Scientist: What is the target?

Colleague: A bacterial nucleotidyltransferase-like protein, or possibly one domain of it. The site combines helix surfaces, exposed strands and loops, with greasy patches set among charged side chains.

Scientist: The binder is a 93-residue minibinder, and these are the sequences.

Target: MDIRVEEKEYKTLLEKELERITAELKKLGAEKILLFGSYAAGREDLFTDLDIIAVLKSDLPFIERVGFIYRKIVPKVAADILVYTPEEWQTVKEKPFFKRAAAEGRVLYEKVGNGRG

Starting binder: QSAKLKKKKLRIDEKYIVYRALAIKKQADGDEEGAKEALAKTLEIAKKVIKGMSKEDRKIFLKILEKIDKGEMKKIIKKKLTKIFQRGLKNYN

Modelled complex:
């Protein structure tokens, strides 16, 4: 089996899937979408291909938000999509974990004017 | 009552994903005990998924894990491990 062909095909799948997931999160009302983790840093992770933080309004608890988003998007690759509300994000964004995620990752989408209280 | 609703609504692949996300959140919050509990849930699910794999997939999966344990892992081998596990997770449901 040609490892280079398999790697190229999988990389293409990840790129297409990242675009699709981003678009679906925007349709669901995401105000900010951040790619982080090993993919954003160019590293491989054992069990996850894409690590994403989405900021969107929701009345659901954290676990139910993640479950709801997973059901709507149905990722074709291994993806962790953490979902924070705008209020939660304002509280956590300055913590070391999230500052590192922003520094090593990249913002895929941010709604204009999304800083007003 | 909330736990009862979650159990009825969540498939095994959904449980794996939400508990992984919870473990990451707990780590980011500095809650080591909560992160360990959530990770234990993901490991319990992973064990079930491995048992449910086809014999062919399980042999490949275990062979790759053995290489990782011996420090012989390459990036492309890690991708194969992830792909096989995700297939097993989806097929379990």
């Amino acid at each position: 089996m040609d490892i280079r062909v398999e790697e190229k095909e999988y990389k293409t799948l990840l790129e297409k899937e990242l675009e699709r997931i981003t678009a679906e999160l925007k349709k669901l009302g995401a105000e900010k979408i951040l790619l982080f983790g090993s993919y954003a840093a160019g590293r491989e992770d054992l069990f996850t291909d894409l690590d994403i933080i989405a900021v969107l309004k929701s009345d659901l608890p954290f676990i139910e938000r993640v479950g709801f988003i997973y059901r709507k998007i149905v990722p074709k690759v291994a993806a962790d999509i953490l979902v924070y509300t705008p209020e939660e994000w304002q509280t956590v964004k300055e913590k070391p974990f999230f500052k590192r995620a922003a520094a090593e990752g990249r913002v895929l989408y941010e709604k204009v004017g999304n800083g007003r209280g | 009552q909330s736990a009862k609703l979650k159990k009825k609504k969540l498939r095994i692949d959904e449980k794996y994903i939400v508990y992984r996300a919870l473990a990451i959140k707990k780590q980011a919050d500095g809650d080591e005990e909560g992160a360990k509990e959530a990770l234990a849930k993901t490991l319990e699910i992973a064990k079930k998924v491995i048992k449910g794999m086809s014999k062919e997939d399980r042999k490949i999966f275990l062979k790759i894990l053995e290489k990782i344990d011996k420090g012989e892992m390459k990036k492309i081998i890690k991708k194969k491990l992830t792909k096989i596990f995700q297939r097993g997770l989806k097929n379990y449901n």

How do they meet?

Colleague: Binder helix 1 runs past the target's R71, Y70, I63 and F62 toward D80 and F97. Helix 4 lies against target Y10 and the loop carrying L46 and F47. The structures are computed rather than measured, and every verdict on binding is a prediction drawn from the modelled interface. Each step is compared with the template, the best design so far.

Scientist: Take the replacement Q86L. The binder's Q86, in helix 4, rests against target A78.

Colleague: It is predicted to be neutral. Leucine touches A78 too, so this contact seems not to need the glutamine's amide.

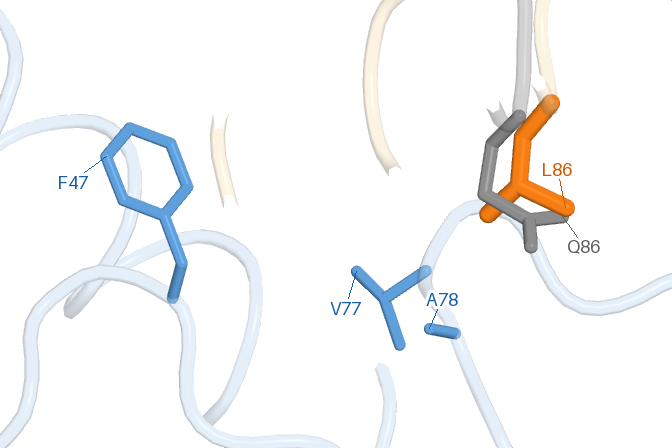
Q86L near target F47, V77 and A78, with the old side chain gray, the new one orange and target residues blue. Only one of the repeated predictions is pictured each time, with dashes for its possible hydrogen bonds; the text counts only contacts that most of the models share.

Scientist: What about K25F, in helix 1? The lysine lies against target F62.

Colleague: Predicted binding is reduced, and the binder can no longer be placed reliably. An aromatic neighbour might seem to invite another ring, but lysine's slender, flexible chain may fit where a rigid ring cannot.

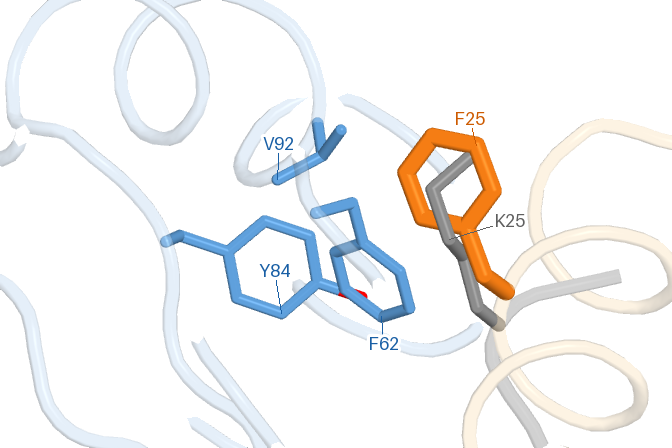
K25F beside target F62, Y84 and V92.

Scientist: K80G changes a helix 4 lysine that has no stable contact with the target.

Colleague: The modelled interaction gets weaker, and the docking becomes uncertain. Contacts don't explain this. Glycine favors a flexible backbone, so it may loosen a helix whose other residues meet the target.

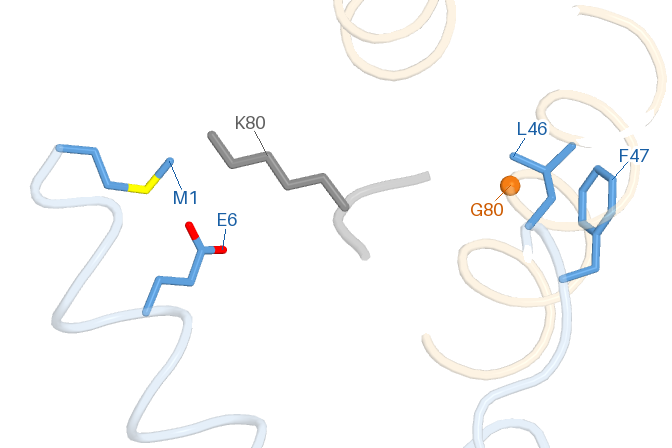
K80G laid onto the template's pose, near target E6, L46 and F47.

Scientist: And A21E? That helix 1 alanine sits against target F62 and V66.

Colleague: It is predicted to be strongly deleterious, with no dependable binding arrangement. Glutamate probably forces both bulk and charge into a tight hydrophobic spot, where it would lose water without gaining a partner.

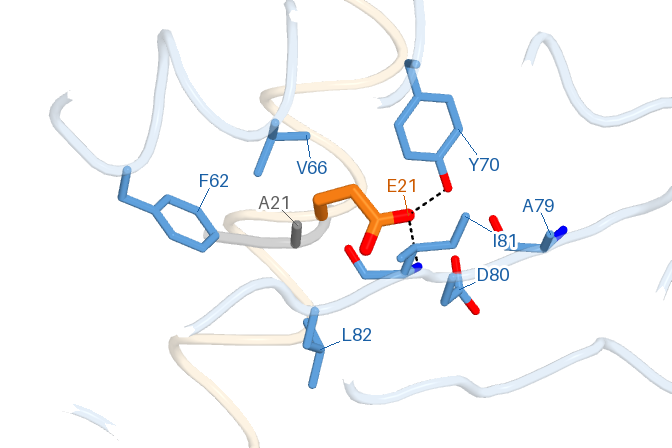
A21E among target F62, V66, Y70 and L82.

Scientist: In helix 4, the binder's F85 touches target F47. What does F85K do?

Colleague: That variant is predicted to bind worse, and its position on the target is unclear. Presumably a charged chain is a poor substitute for the broad, nonpolar face of a ring.

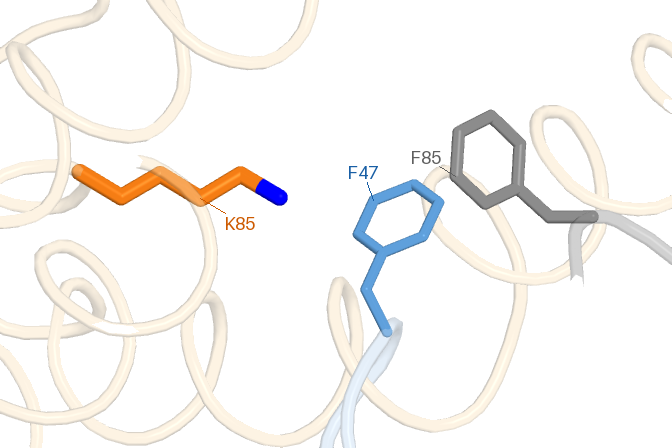
F85K laid onto the template's pose, beside target F47.

Scientist: Now E14T, in helix 1. The glutamate lies along target Y70 and R71 and forms a salt bridge with the arginine.

Colleague: This is expected to reduce affinity, and no trustworthy complex emerges. Threonine is short and uncharged, so it cannot supply the salt bridge. Its branched side chain also suits a helix less well, which may contribute.

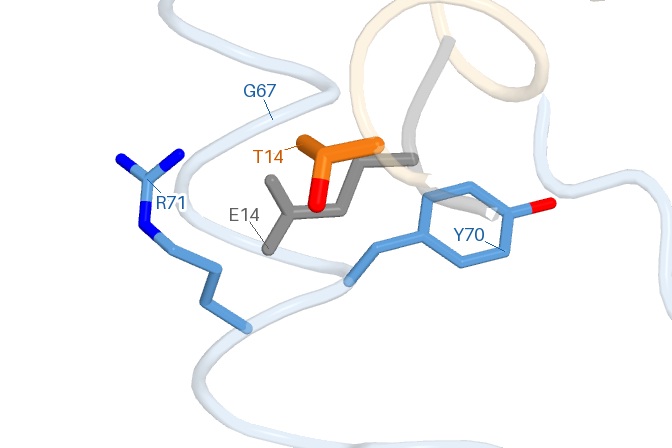
E14T next to target G67, Y70 and R71.

Scientist: K9R is in a binder loop, where the lysine has a backbone hydrogen bond with target R71.

Colleague: Predicted binding is essentially unchanged. The new arginine only grazes R71. The swap keeps the charge, and the original hydrogen bond appears to matter little.

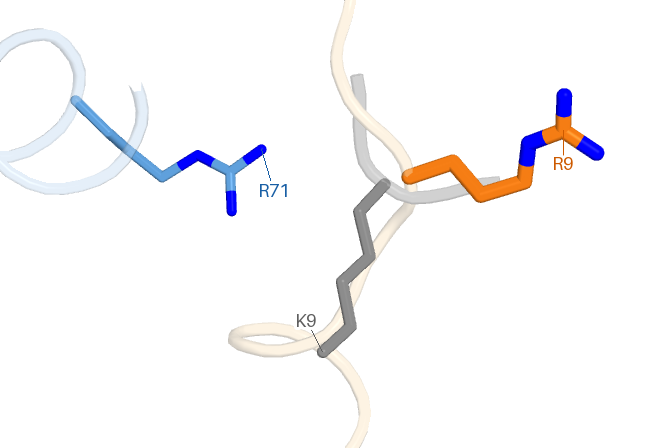
K9R near target R71.

Scientist: Back at K80, which lacks a lasting target contact, how does K80E fare?

Colleague: It is predicted to be neutral. Glutamate finds no steady partner either. Elsewhere, binder K78 gains a salt bridge with target D49, binder K8 approaches the like-charged R71, and binder I24 loses target F97. Since charge reversal is tolerated and glycine is not, helix stability may matter more here than charge.

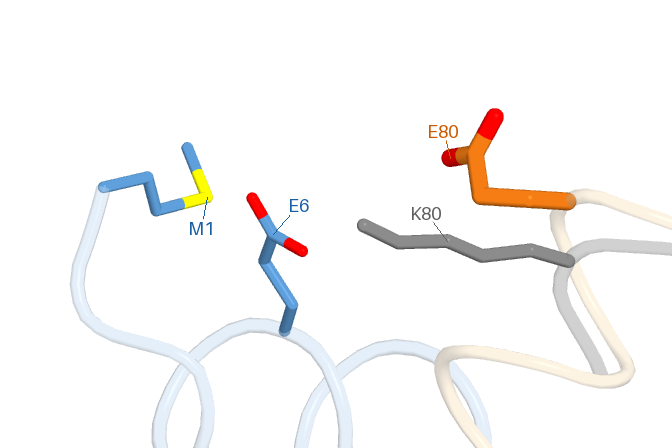
K80E near target M1 and E6.

Scientist: Its neighbour K79 leans on target Y10. What happens with K79I?

Colleague: The modelled interaction gets stronger, and this becomes the template. Isoleucine meets the same tyrosine, so the gain probably lies in the quality of the contact: a compact hydrocarbon covers the ring without bringing a charge along.

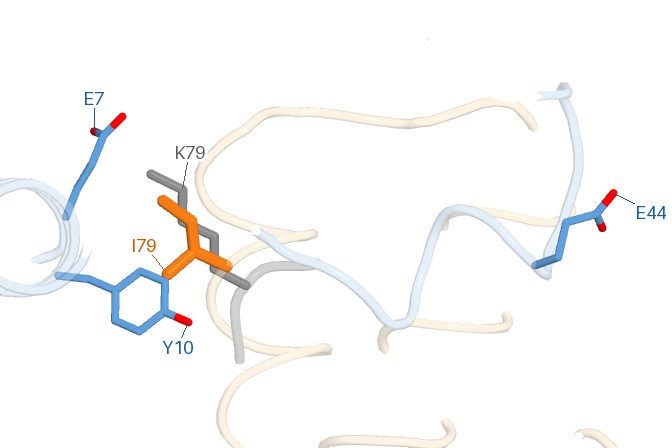
K79I beside target E7, Y10 and E44.

Scientist: Then T82L, also in helix 4. In this template the threonine touches target F47 and D49.

Colleague: Predicted binding is greatly reduced, and the binder has no well-defined placement. This target loop presents backbone polar groups and an aspartate. Leucine may crowd them while offering no hydrogen bond in return.

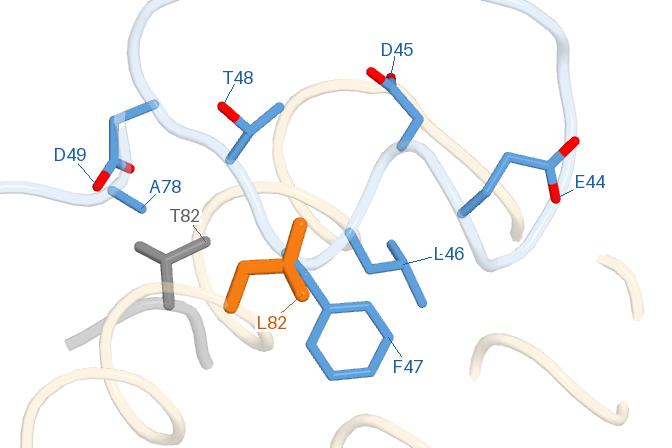
T82L laid onto the template's pose, by the target loop from E44 to D49.

Scientist: What of R20N? The helix 1 arginine lies against target D80 and makes a salt bridge to it.

Colleague: It is predicted to be deleterious. Asparagine still hydrogen-bonds to D80, but the binder shifts. Its V18 gains target V66, while its D13, I24 and D29 lose contacts with target Y70, F97 and K95, respectively. A short neutral amide apparently cannot replace arginine's reach and charge.

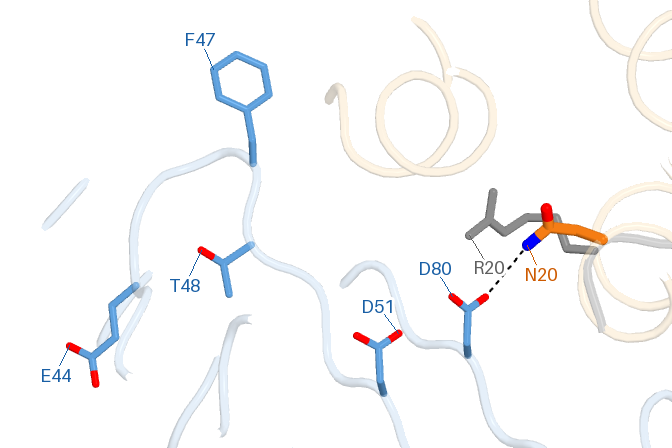
R20N near target F47, T48, D51 and D80.

Scientist: Further along, binder L22 contacts target I63. Consider L22W.

Colleague: The variant is predicted to bind worse. Tryptophan reaches F62 as well as I63, but the binder moves, and a salt bridge that its K80 makes with target E6 in this template disappears. The large ring probably fits only at a cost to the rest of the interface.

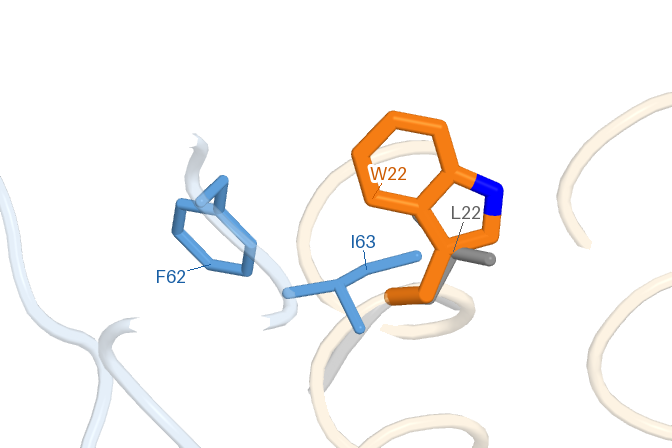
L22W against target F62 and I63.

Scientist: And I24Y? The binder's isoleucine nestles against target D80, L82 and F97.

Colleague: The modelled interaction weakens. Tyrosine keeps D80 and L82 but loses F97, and the binder repositions. Some contacts form, including a salt bridge from binder R20 to target D49, while others go, including the one from binder D29 to target K95. The spot seems better shaped for a compact aliphatic group.

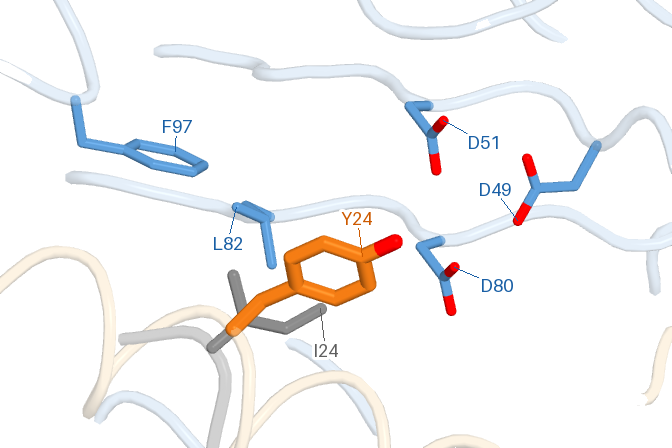
I24Y among target D80, L82 and F97.

Scientist: A turn later, binder A28 faces target F97 and F98. What does A28Q bring?

Colleague: It is expected to reduce affinity sharply, and the model cannot settle on a complex. Alanine likely lets the helix approach these rings closely, leaving little room for a longer, polar side chain.

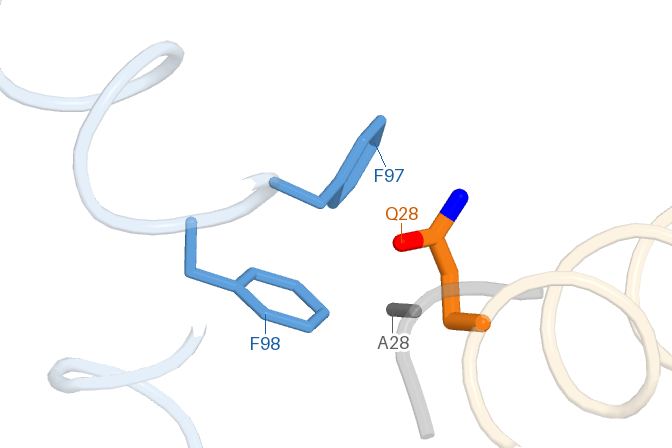
A28Q facing target F97 and F98.

Scientist: In helix 4, binder L81 touches target L46. How about L81F?

Colleague: Predicted binding is greatly improved, so it joins K79I in the template. Phenylalanine contacts both L46 and F47, plausibly covering the loop's hydrophobic face more fully. Binder R20 also meets F47, and binder K75 and I76 reach target E7 and E6. Binder F61 gives up F47, and the K80 bridge to E6 is lost.

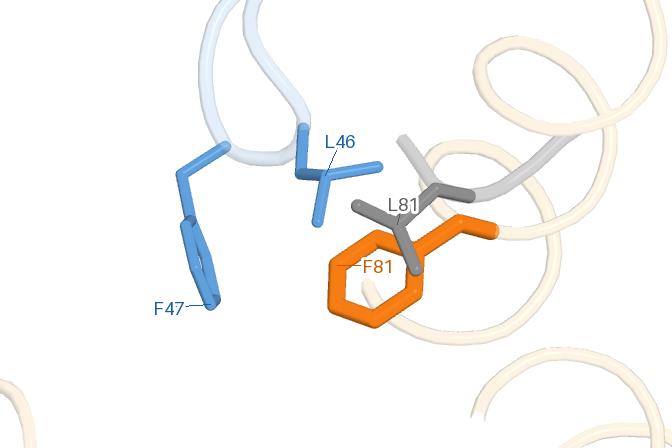
L81F against target L46 and F47.

Scientist: Now T82K. Here the binder's threonine hydrogen-bonds to the backbone of target L46.

Colleague: This is predicted to be beneficial, and it is carried into the template. Lysine hydrogen-bonds to the D45 backbone, lies along L46 through D49 and forms a salt bridge with D49. Nearby, binder K78 moves its hydrogen bond from the backbone of target D45 to that of E44, and K80 regains E6. Given the leucine result, the acidic loop seems to reward a polar, ideally positive, tip more than bulk alone.

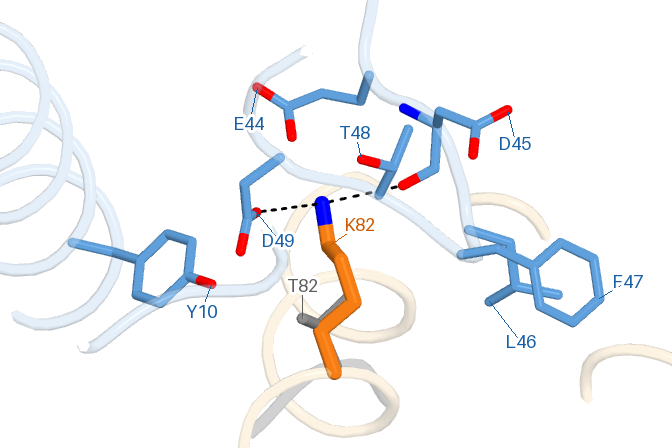
T82K along the target loop from E44 to D49.

Scientist: K63N alters a lysine in binder helix 3 with no persistent target contact.

Colleague: Predicted binding stays about the same. Asparagine has no steady contact either, as suits a position away from the interface. Binder R11 is no longer close to the like-charged target R71, with no evident benefit.

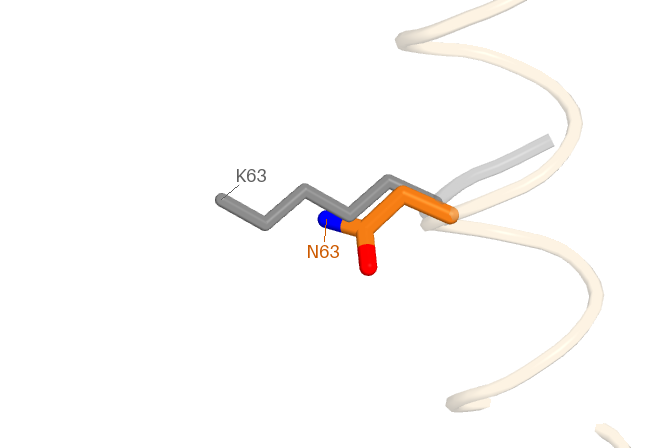
K63N, with no target residue close enough to be drawn.

Scientist: What about L5F, in a loop near the binder's N-terminus? The leucine just brushes target E64.

Colleague: It is predicted to be neutral. The ring lies against target E64, G67, F68 and R71, while binder E14 loses its close packing with R71. The changes may cancel, or holding a loop in place may cost what the contacts earn.

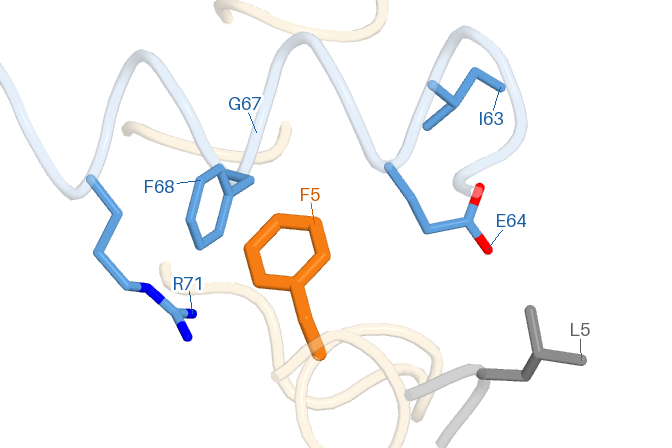
L5F near target E64, G67, F68 and R71, with the old binder laid onto the new pose.

Scientist: And K6I, next door? That lysine makes no regular contact with the target.

Colleague: The modelled interaction is about as strong as before, so the template stands. Isoleucine does reach target I63, but a hydrophobic contact from this loop apparently adds little.

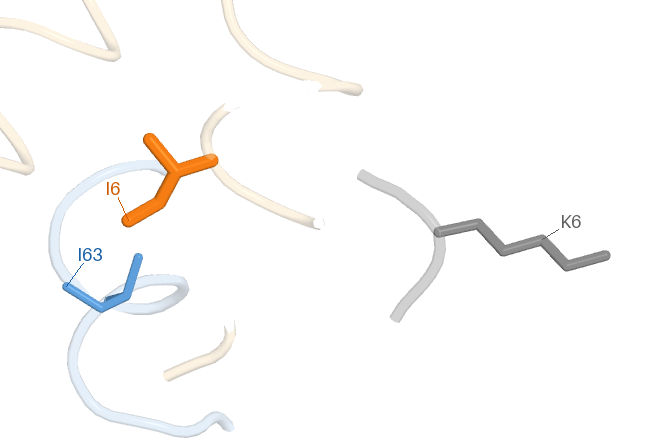
K6I near target I63, with the old binder laid onto the new pose.

Scientist: Which design is best overall?

Colleague: The one carrying K79I/L81F/T82K, all in helix 4. It is predicted to bind far better than the starting design, and its interface is modelled with confidence.

Final binder: QSAKLKKKKLRIDEKYIVYRALAIKKQADGDEEGAKEALAKTLEIAKKVIKGMSKEDRKIFLKILEKIDKGEMKKIIKIKFKKIFQRGLKNYN

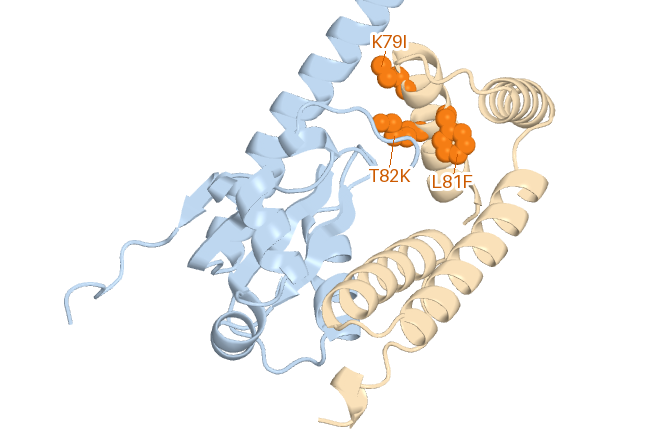
The whole final complex, with the target pale blue, the binder pale orange and the side chains that differ from the start as orange spheres.

Scientist: So what does this target want from a binder?

Colleague: On binder helix 1, the predictions favor keeping the close fit. That means alanine at 21 and 28, facing target V66 and the F97 and F98 rings, moderate aliphatic side chains at 22 and 24, and a slender lysine at 25. Binder E14 and R20 supply opposite charges for target R71 and D80.

On helix 4, they favor isoleucine at 79 against target Y10, phenylalanine at 81 over target L46 and F47, and lysine at 82 reaching the loop backbone and D49. Phenylalanine is also preferred to lysine at 85, though that comparison comes from the starting design.

They argue against large rings at binder positions 22, 24 and 25, long polar side chains at the alanine sites, short neutral ones at 14 and 20, glycine at 80 and leucine at 82. Extra contacts from the N-terminal loop bring no clear predicted gain. The favored changes match hydrophobic surface and charge where helix 4 already meets the target.